# Fitting a nanobody to RuvC

How can a binder grip a surface that is partly greasy, partly polar and partly charged? This site on RuvC, a crossover junction endodeoxyribonuclease from an unclassified Candidatus Omnitrophota bacterium, combines a strand with exposed backbone, a proline-containing loop and a helix bearing both hydrophobic and charged side chains. All structures and binding effects here are model predictions, not experimental findings.

Target sequence: MKILGVDPGTRKTGVGLIETQGSGYQLVYSGIIQNPANRPIAERLQTIYRALSDIIDQLKPDILALEDIFYGKDFRAMVRIGEARACAMLAASGKSVPVVEYAPAQVKQAVSGNGQASKLQVQQMIKTLLHLKTLPQSDSSDALAVAICHGHRSRFGRLQEAGIQTYGKKTIFSVKKNKKGWDLVSLSQRQAR

Starting nanobody: QVQLQESGGGLVQAGGSLRLTCALSERVDDNISLGWFRQPPGKEREFVASLHWALRTTHYTDSVKGRFTISRDNAENTLYLQMNSLKTEDTAVYYCAASNSVAYDYEDAAKYWGQGTQVTVSS

Structure prediction before any mutation:
Amino acid sequence: MKILGVDPGTRKTGVGLIETQGSGYQLVYSGIIQNPANRPIAERLQTIYRALSDIIDQLKPDILALEDIFYGKDFRAMVRIGEARACAMLAASGKSVPVVEYAPAQVKQAVSGNGQASKLQVQQMIKTLLHLKTLPQSDSSDALAVAICHGHRSRFGRLQEAGIQTYGKKTIFSVKKNKKGWDLVSLSQRQAR
Amino acid sequence: QVQLQESGGGLVQAGGSLRLTCALSERVDDNISLGWFRQPPGKEREFVASLHWALRTTHYTDSVKGRFTISRDNAENTLYLQMNSLKTEDTAVYYCAASNSVAYDYEDAAKYWGQGTQVTVSS
Repeated sequence: MKILGVDPGTRKTGVGLIETQGSGYQLVYSGIIQNPANRPIAERLQTIYRALSDIIDQLKPDILALEDIFYGKDFRAMVRIGEARACAMLAASGKSVPVVEYAPAQVKQAVSGNGQASKLQVQQMIKTLLHLKTLPQSDSSDALAVAICHGHRSRFGRLQEAGIQTYGKKTIFSVKKNKKGWDLVSLSQRQAR
Repeated sequence: QVQLQESGGGLVQAGGSLRLTCALSERVDDNISLGWFRQPPGKEREFVASLHWALRTTHYTDSVKGRFTISRDNAENTLYLQMNSLKTEDTAVYYCAASNSVAYDYEDAAKYWGQGTQVTVSS
């Protein structure tokens, strides 16, 4: 499975493509889409859309993974992130590539085991998981992180059940684990085929 | 540090063809885009064409679409610009440049520049 992670921004959009290989991952591609500060927003969005469409055409990802929008204090920054996210969604949808979204804490938890991990801790885990010689560039590391997050979740057999995003938690079901009276399931069961 | 060296400029009549070459001093990694820019006499330098080394995706300014072709030779570590159906407005100094942006079409994204080669198109 080839997973394209995207970290949207109108000035810089990070991209990272990984391929699942057995229980591990291989880096296929990472890069950034840049716009100059003085480029009008409509032209920035056209550049992002065109570049993502080209990446999808050349590399043929099976899925596009995004980090969900989380509340911030800067309304204009949130609007710009939303606009860049729309470019990614349109590029994927126009090529019949499904889109999945993950909360920021889910991404950090999946990559590092700590939903409050520092950026450096996340980068160090990406280096390890992808067998890189050096730390990933900060501009593409968040894109790789969300791709790895999807890789982990799909490996636990939840492809047929699109998990409802829970607040800071994963939605994964396991069969027949001894548990309390609620259906929080363990990971003792494998994936659907 | 990557060094870029342009060659192949010269004088050509309108309607003619010319091929520019950009030799790179080092092997280009998979994340590099290369581009051609030009500076017409008395005007600002402008984007002409770009190519992403690994993805082979290309982008052209509208005024050269269908006339110019950007390409690469991975074994020779070389970028080309084939310029056909040349017009007098194509007269400029042509520069090769490199960037780590996937979509490379503006000067400020460039990390490295060549010295330029003159192209003169006479009527």

Residues are numbered sequentially along each chain, without an antibody numbering scheme. Initially, the binder's CDR2 lies against target Y29 and the helix, while CDR3 follows the strand around target I32 and reaches the loop. Each trial alters the reference, meaning the best design so far.

## Trial 1: H52R and S101Q

Would H52R and S101Q change how strongly the binder holds the target?

Result: Yes, predicted binding is far weaker, and the reference stays. Binder H52 in CDR2 hydrogen-bonds to target Y29, and S101 in CDR3 to the backbone of target Q34. Longer side chains may overshoot these partners, but the variant has no reliable pose to show it.

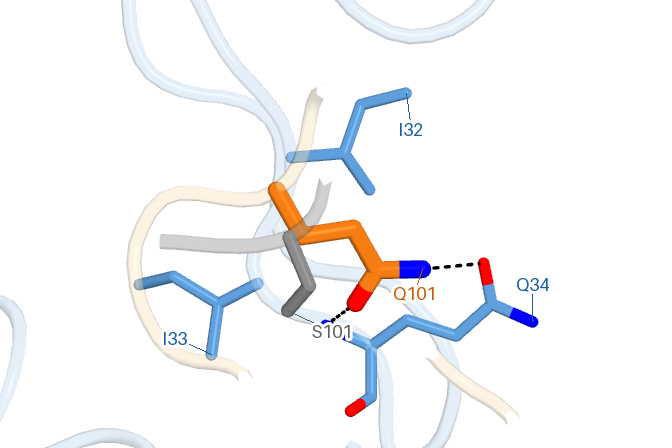
S101Q near target I32, I33 and Q34, with the old side chain gray, the new one orange and target residues blue. The close-ups each come from a single predicted structure, whose polar contacts are dashed; the text follows the consensus of the predictions, so the two can differ.

## Trial 2: L55E and D105Q

Would L55E with D105Q count as affinity maturation?

Result: No, predicted affinity erodes sharply, and neither is kept. Binder L55 in CDR2 rests against target L59, while D105 in CDR3 forms a salt bridge with target R39. Adding charge to a greasy contact and removing it from an ionic one could each hurt. The variant's placement is uncertain.

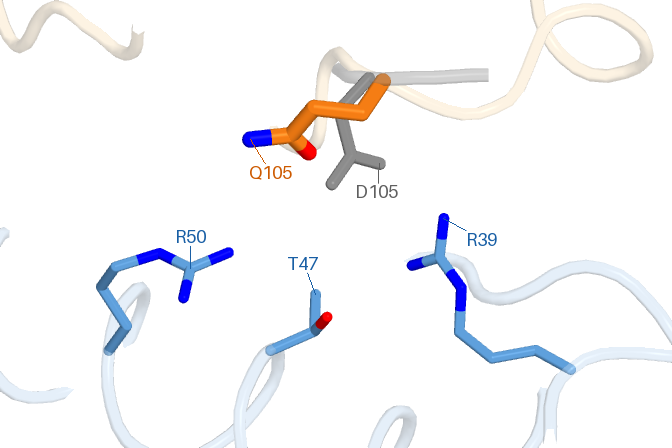
D105Q laid onto the reference pose, near target R39, T47 and R50.

## Trial 3: L55M and Y106W

Hypothetically, would L55M and Y106W make binding worse or better?

Result: Much worse, by prediction, so the reference stands. Methionine remains hydrophobic but changes the shape offered to target L59. Tryptophan enlarges the CDR3 ring that lies along target Q34, N35 and P36. Poor fit is plausible, though no dependable pose emerges.

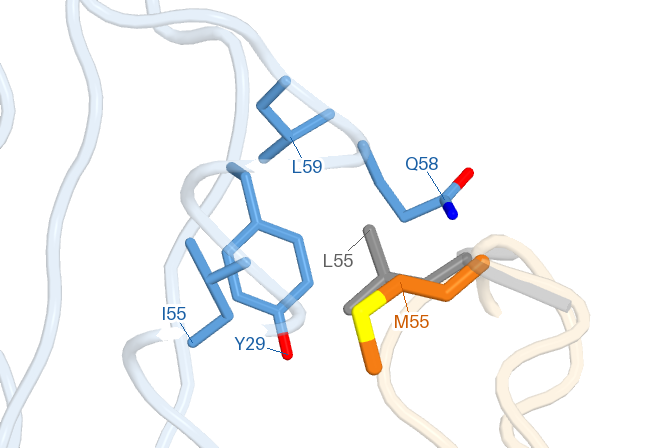
L55M laid onto the reference pose, near target Y29, I55, Q58 and L59.

## Trial 4: D105L and Y106F

Do D105L and Y106F damage the interface?

Result: Yes, modelled binding suffers, and both are dropped. Leucine cannot form a salt bridge with target R39, and phenylalanine lacks the hydroxyl that binder Y106 brings to the target loop. Lost polarity may be the cost, but the binding geometry is unresolved.

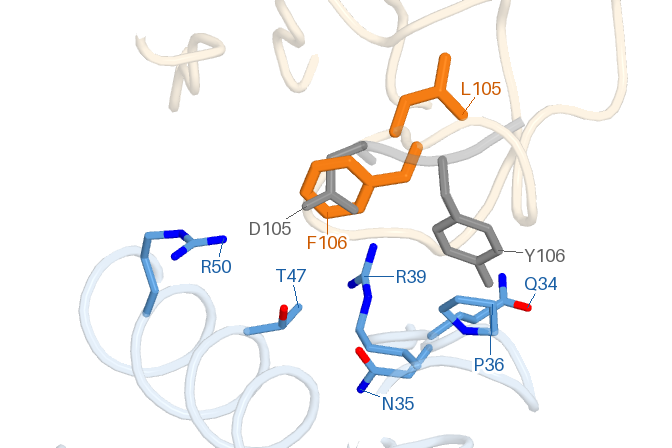
Y106F and D105L laid onto the reference pose, near target Q34, P36, R39 and R50.

## Trial 5: T57G and S101Y

Would T57G and S101Y leave binding any different?

Result: Yes, it is predicted to be far weaker, and the reference is unchanged. Glycine removes the CDR2 side chain touching target D54 and Q58. Tyrosine puts a large ring where serine sits close to the backbone of target Q34. Lost contact or crowding could explain why the binder finds no clear placement.

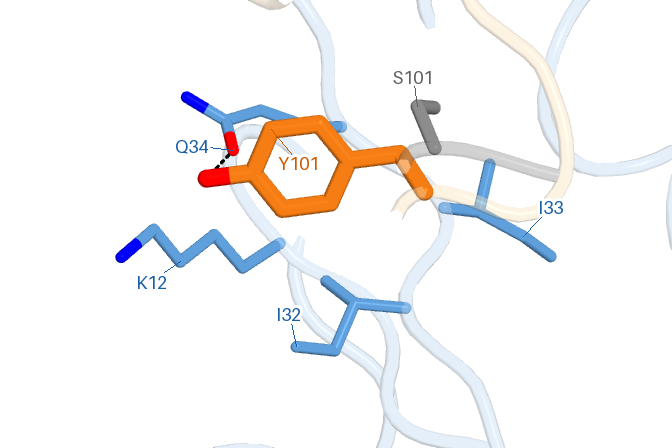
S101Y near target K12, I32, I33 and Q34.

## Trial 6: H52N and A54G

Are H52N and A54G affinity-maturing?

Result: Yes, predicted affinity improves, and this becomes the reference. Binder N52 preserves the hydrogen bond to target Y29, while position 54 makes no steady contact before or after. Binder L55 now also meets target Y29, D105 hydrogen-bonds to target T47, and Y106 trades packing against target Q34 for R39. Smaller residues may let CDR2 settle closer, although neither substitution is tested alone.

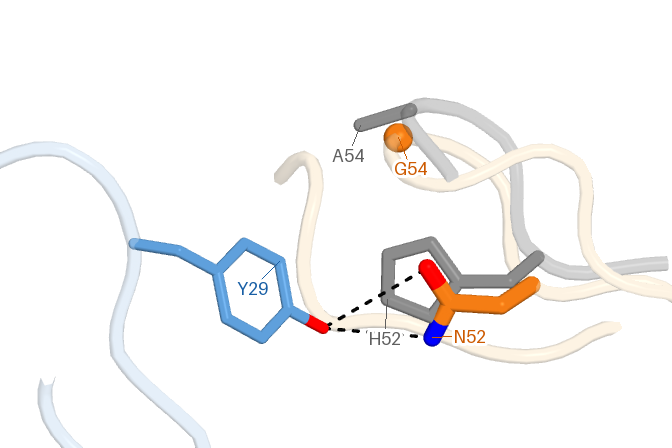
H52N and A54G, with target Y29.

## Trial 7: Y106S and A109L

Would Y106S and A109L make for a worse binder or a better one?

Result: Better, as modelled, and both carry forward. Binder Y106 hydrogen-bonds to the backbone of target Q34 and N35 and touches N35, P36 and R39; serine retains only P36. However, leucine reaches target Q34 and P36 from a CDR3 position that had no steady contact. Binder N100 gains a hydrogen bond to target Q34, while D105 loses its bond to target T47. Moving bulk along CDR3 appears to cover the proline more favorably.

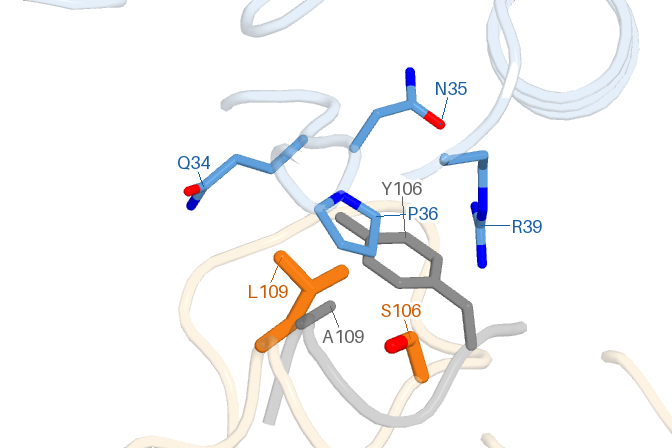
Y106S and A109L near target Q34, N35, P36 and R39.

## Trial 8: D105S and L109F

Can you tell whether D105S and L109F harm the interface?

Result: They do, severely in the prediction, and the reference holds. Serine gives up the charge that pairs with target R39. Phenylalanine sets a rigid ring where leucine fits against target Q34 and P36. Without a trustworthy pose, either could be responsible.

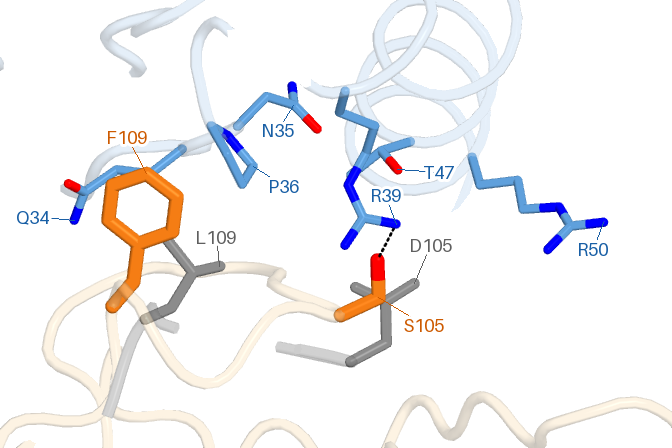
L109F and D105S near target Q34, P36, R39 and R50.

## Trial 9: S106F and L109A

Would S106F and L109A alter binding strength?

Result: Yes, expected binding is far weaker, and neither is retained. Binder position 106 regains a ring beside target P36, and 109 loses the side chain reaching target Q34 and P36. This nearly reverses trial 7, but the contacts do not explain why the variant has no convincing pose when the earlier tyrosine and alanine pairing does.

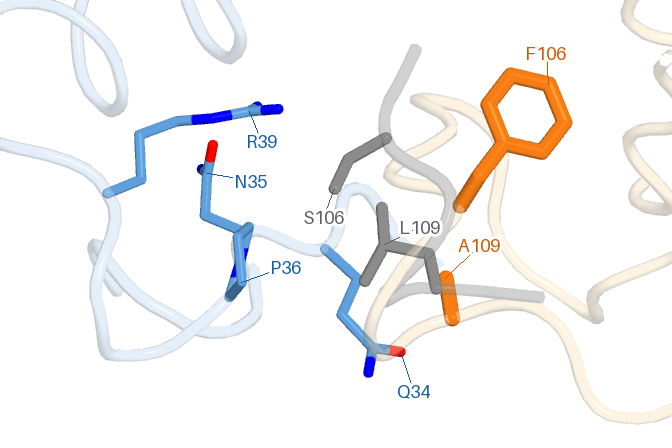
L109A and S106F near target Q34, N35, P36 and R39.

## Trial 10: I32Y and A103I

Would I32Y with A103I mature affinity?

Result: No, predicted affinity stays about flat, so the reference remains. Binder position 32 in CDR1 has no steady target contact in either form. In CDR3, A103 only grazes the target, whereas isoleucine lies against target T47, R50 and A51. Binder V102 also picks up target I33. There is room here, but extra contact need not bring a gain.

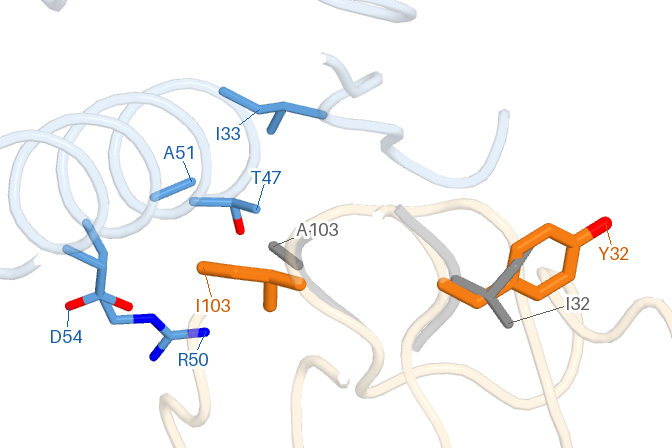
A103I and I32Y, with target I33, T47, R50, A51 and D54.

## Trial 11: L55E and D108G

Would binding be worse or better with L55E and D108G?

Result: Far worse, the model predicts, and both are discarded. Binder L55 now lies against target Y29 and L59, an unpromising setting for a carboxylate. Glycine removes D108's contact with target P36 and may loosen CDR3. No reliable pose remains to separate these explanations.

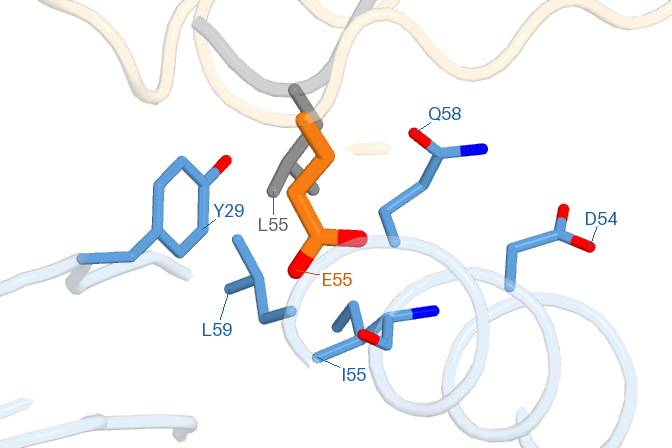
L55E laid onto the reference pose, near target Y29, I55, Q58 and L59.

## Trial 12: I32Y and N100D

Do I32Y and N100D damage the interface?

Result: No, predicted binding benefits, giving a new reference. Binder D100 keeps asparagine's hydrogen bond to target Q34 and adds one involving backbone. Binder Y32 makes no steady contact. Elsewhere, binder L55 gains a backbone hydrogen bond to target Q58, and V102 meets target I33. Since I32Y also appears in the neutral trial 10, aspartate is the likelier contributor, though it is not isolated.

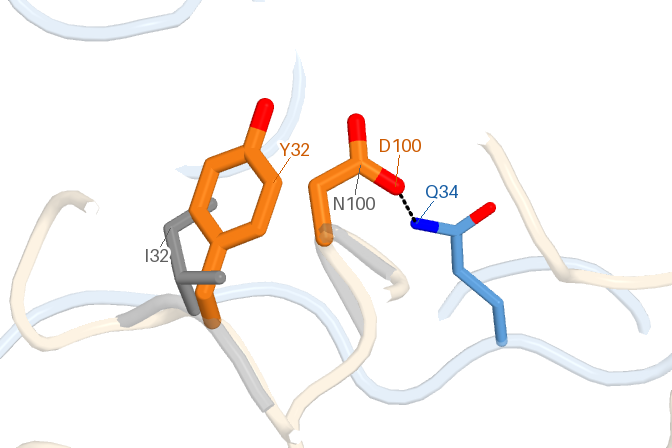
N100D and I32Y, with target Q34.

## Trial 13: D105W and S106Q

Would D105W and S106Q make any difference to binding?

Result: Yes, computed binding is much weaker, and the reference stays. Binder D105 by now forms salt bridges with target R39 and R50; tryptophan merely rests against target T47 and R50. Glutamine at 106 touches target R39 instead of P36. Binder D108 picks up a salt bridge to target R39, and N31 and V102 add packing, but these apparently cannot compensate.

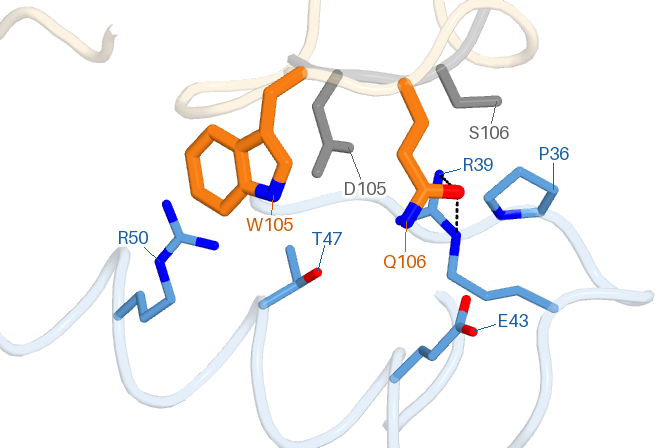
D105W and S106Q near target P36, R39, T47 and R50.

## Trial 14: S101L and D108E

Are S101L and D108E a step in affinity maturation?

Result: No, predicted affinity erodes, and neither is adopted. Leucine touches target I32 and Q34 but cannot make serine's hydrogen bond to the Q34 backbone. Binder D100 also loses a hydrogen bond to target Q34, and L55 its bond to target Q58. These losses seem to outweigh the gains: binder L109 meets target N35, and E108, unlike the loosely engaged aspartate, sits against target P36 and hydrogen-bonds to the A37 backbone.

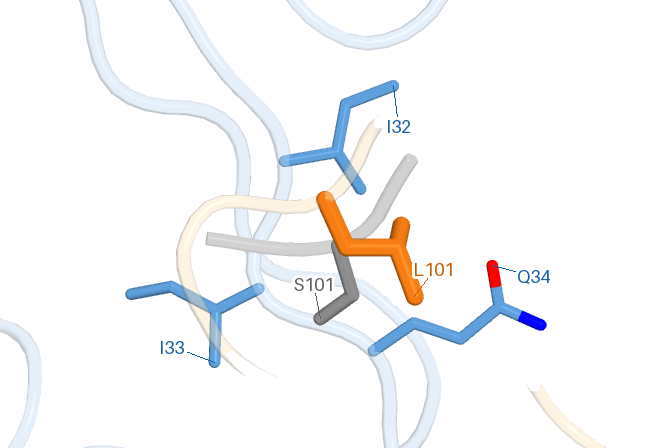
S101L near target I32, I33 and Q34.

## Trial 15: S106D and D108E

Would S106D and D108E worsen binding or improve it?

Result: Neither, by prediction, so the reference is kept. Binder D106 retains contact with target P36 and adds a salt bridge to target R39, perhaps of little value with binder D105 already there. E108 only brushes target P36. Its tolerance here points toward S101L as the liability in trial 14.

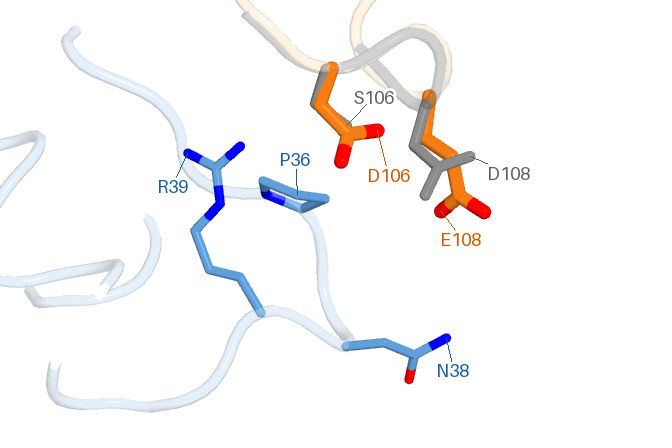
S106D and D108E near target P36, N38 and R39.

## Trial 16: D100E and S106Y

Is the interface harmed by D100E and S106Y?

Result: Yes, binding is expected to suffer, and the reference stands. Glutamate keeps the charge of binder D100 but loses its hydrogen bonds to target Q34, only skimming target I32 and Q34. Tyrosine retains target P36 and adds R39. Side-chain length at 100 probably matters, although the ring may share the blame.

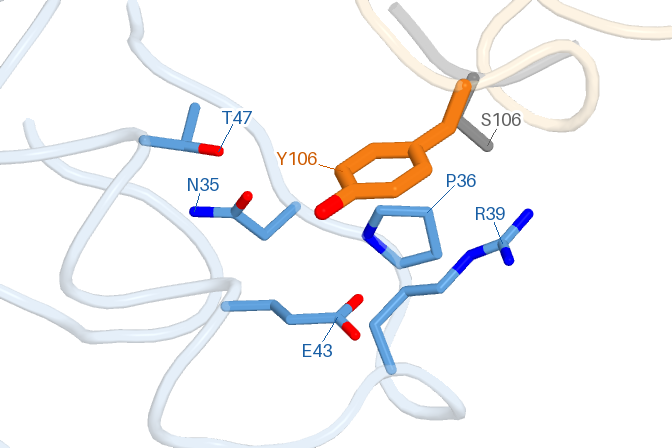
S106Y near target N35, P36, R39, E43 and T47.

## The final design

The best design comes from trial 12 and carries I32Y, H52N, A54G, N100D, Y106S and A109L. Its predicted binding is far better than the starting design's, with a confidently modelled interface.

Final nanobody: QVQLQESGGGLVQAGGSLRLTCALSERVDDNYSLGWFRQPPGKEREFVASLNWGLRTTHYTDSVKGRFTISRDNAENTLYLQMNSLKTEDTAVYYCAASDSVAYDSEDLAKYWGQGTQVTVSS

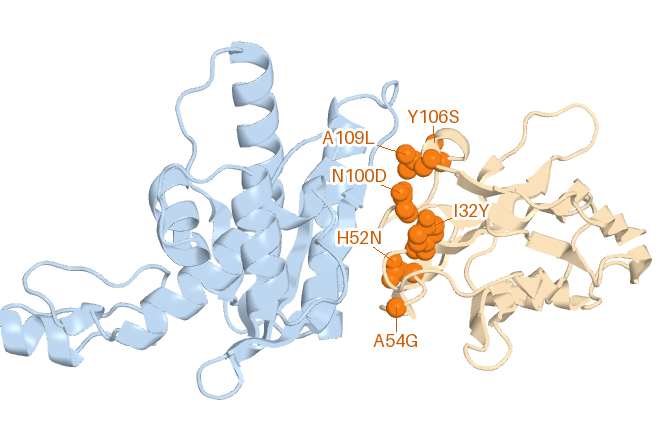
The final complex, with the target pale blue, the binder pale orange and side chains that differ from the start as orange spheres.

## What this target wants

Because substitutions come in pairs, preferences at single positions are inferences. Along the target strand, the predictions favor short polar side chains: binder D100 and S101 hydrogen-bond to target Q34. Binder V102, never varied, pairs its backbone with target I32 and lies against target Y29, G31 and I33.

At the target loop, they favor aspartate at binder 105 for target R39 and R50, and a small residue at 106 with leucine at 109 to cover target P36. In CDR2, they favor a compact hydrogen-bonding residue at 52 for target Y29 and leucine at 55 against target Y29 and L59. Binder N31, T57 and H59 add contacts with target Q137, D54 and R50, respectively.

The predictions argue against enlarging binder 101, lengthening the acid at 100, removing the charge at 105, replacing leucine at 55 or 109, and restoring bulk at 106. Added contacts, as at 103, need not help when the main interactions are already in place.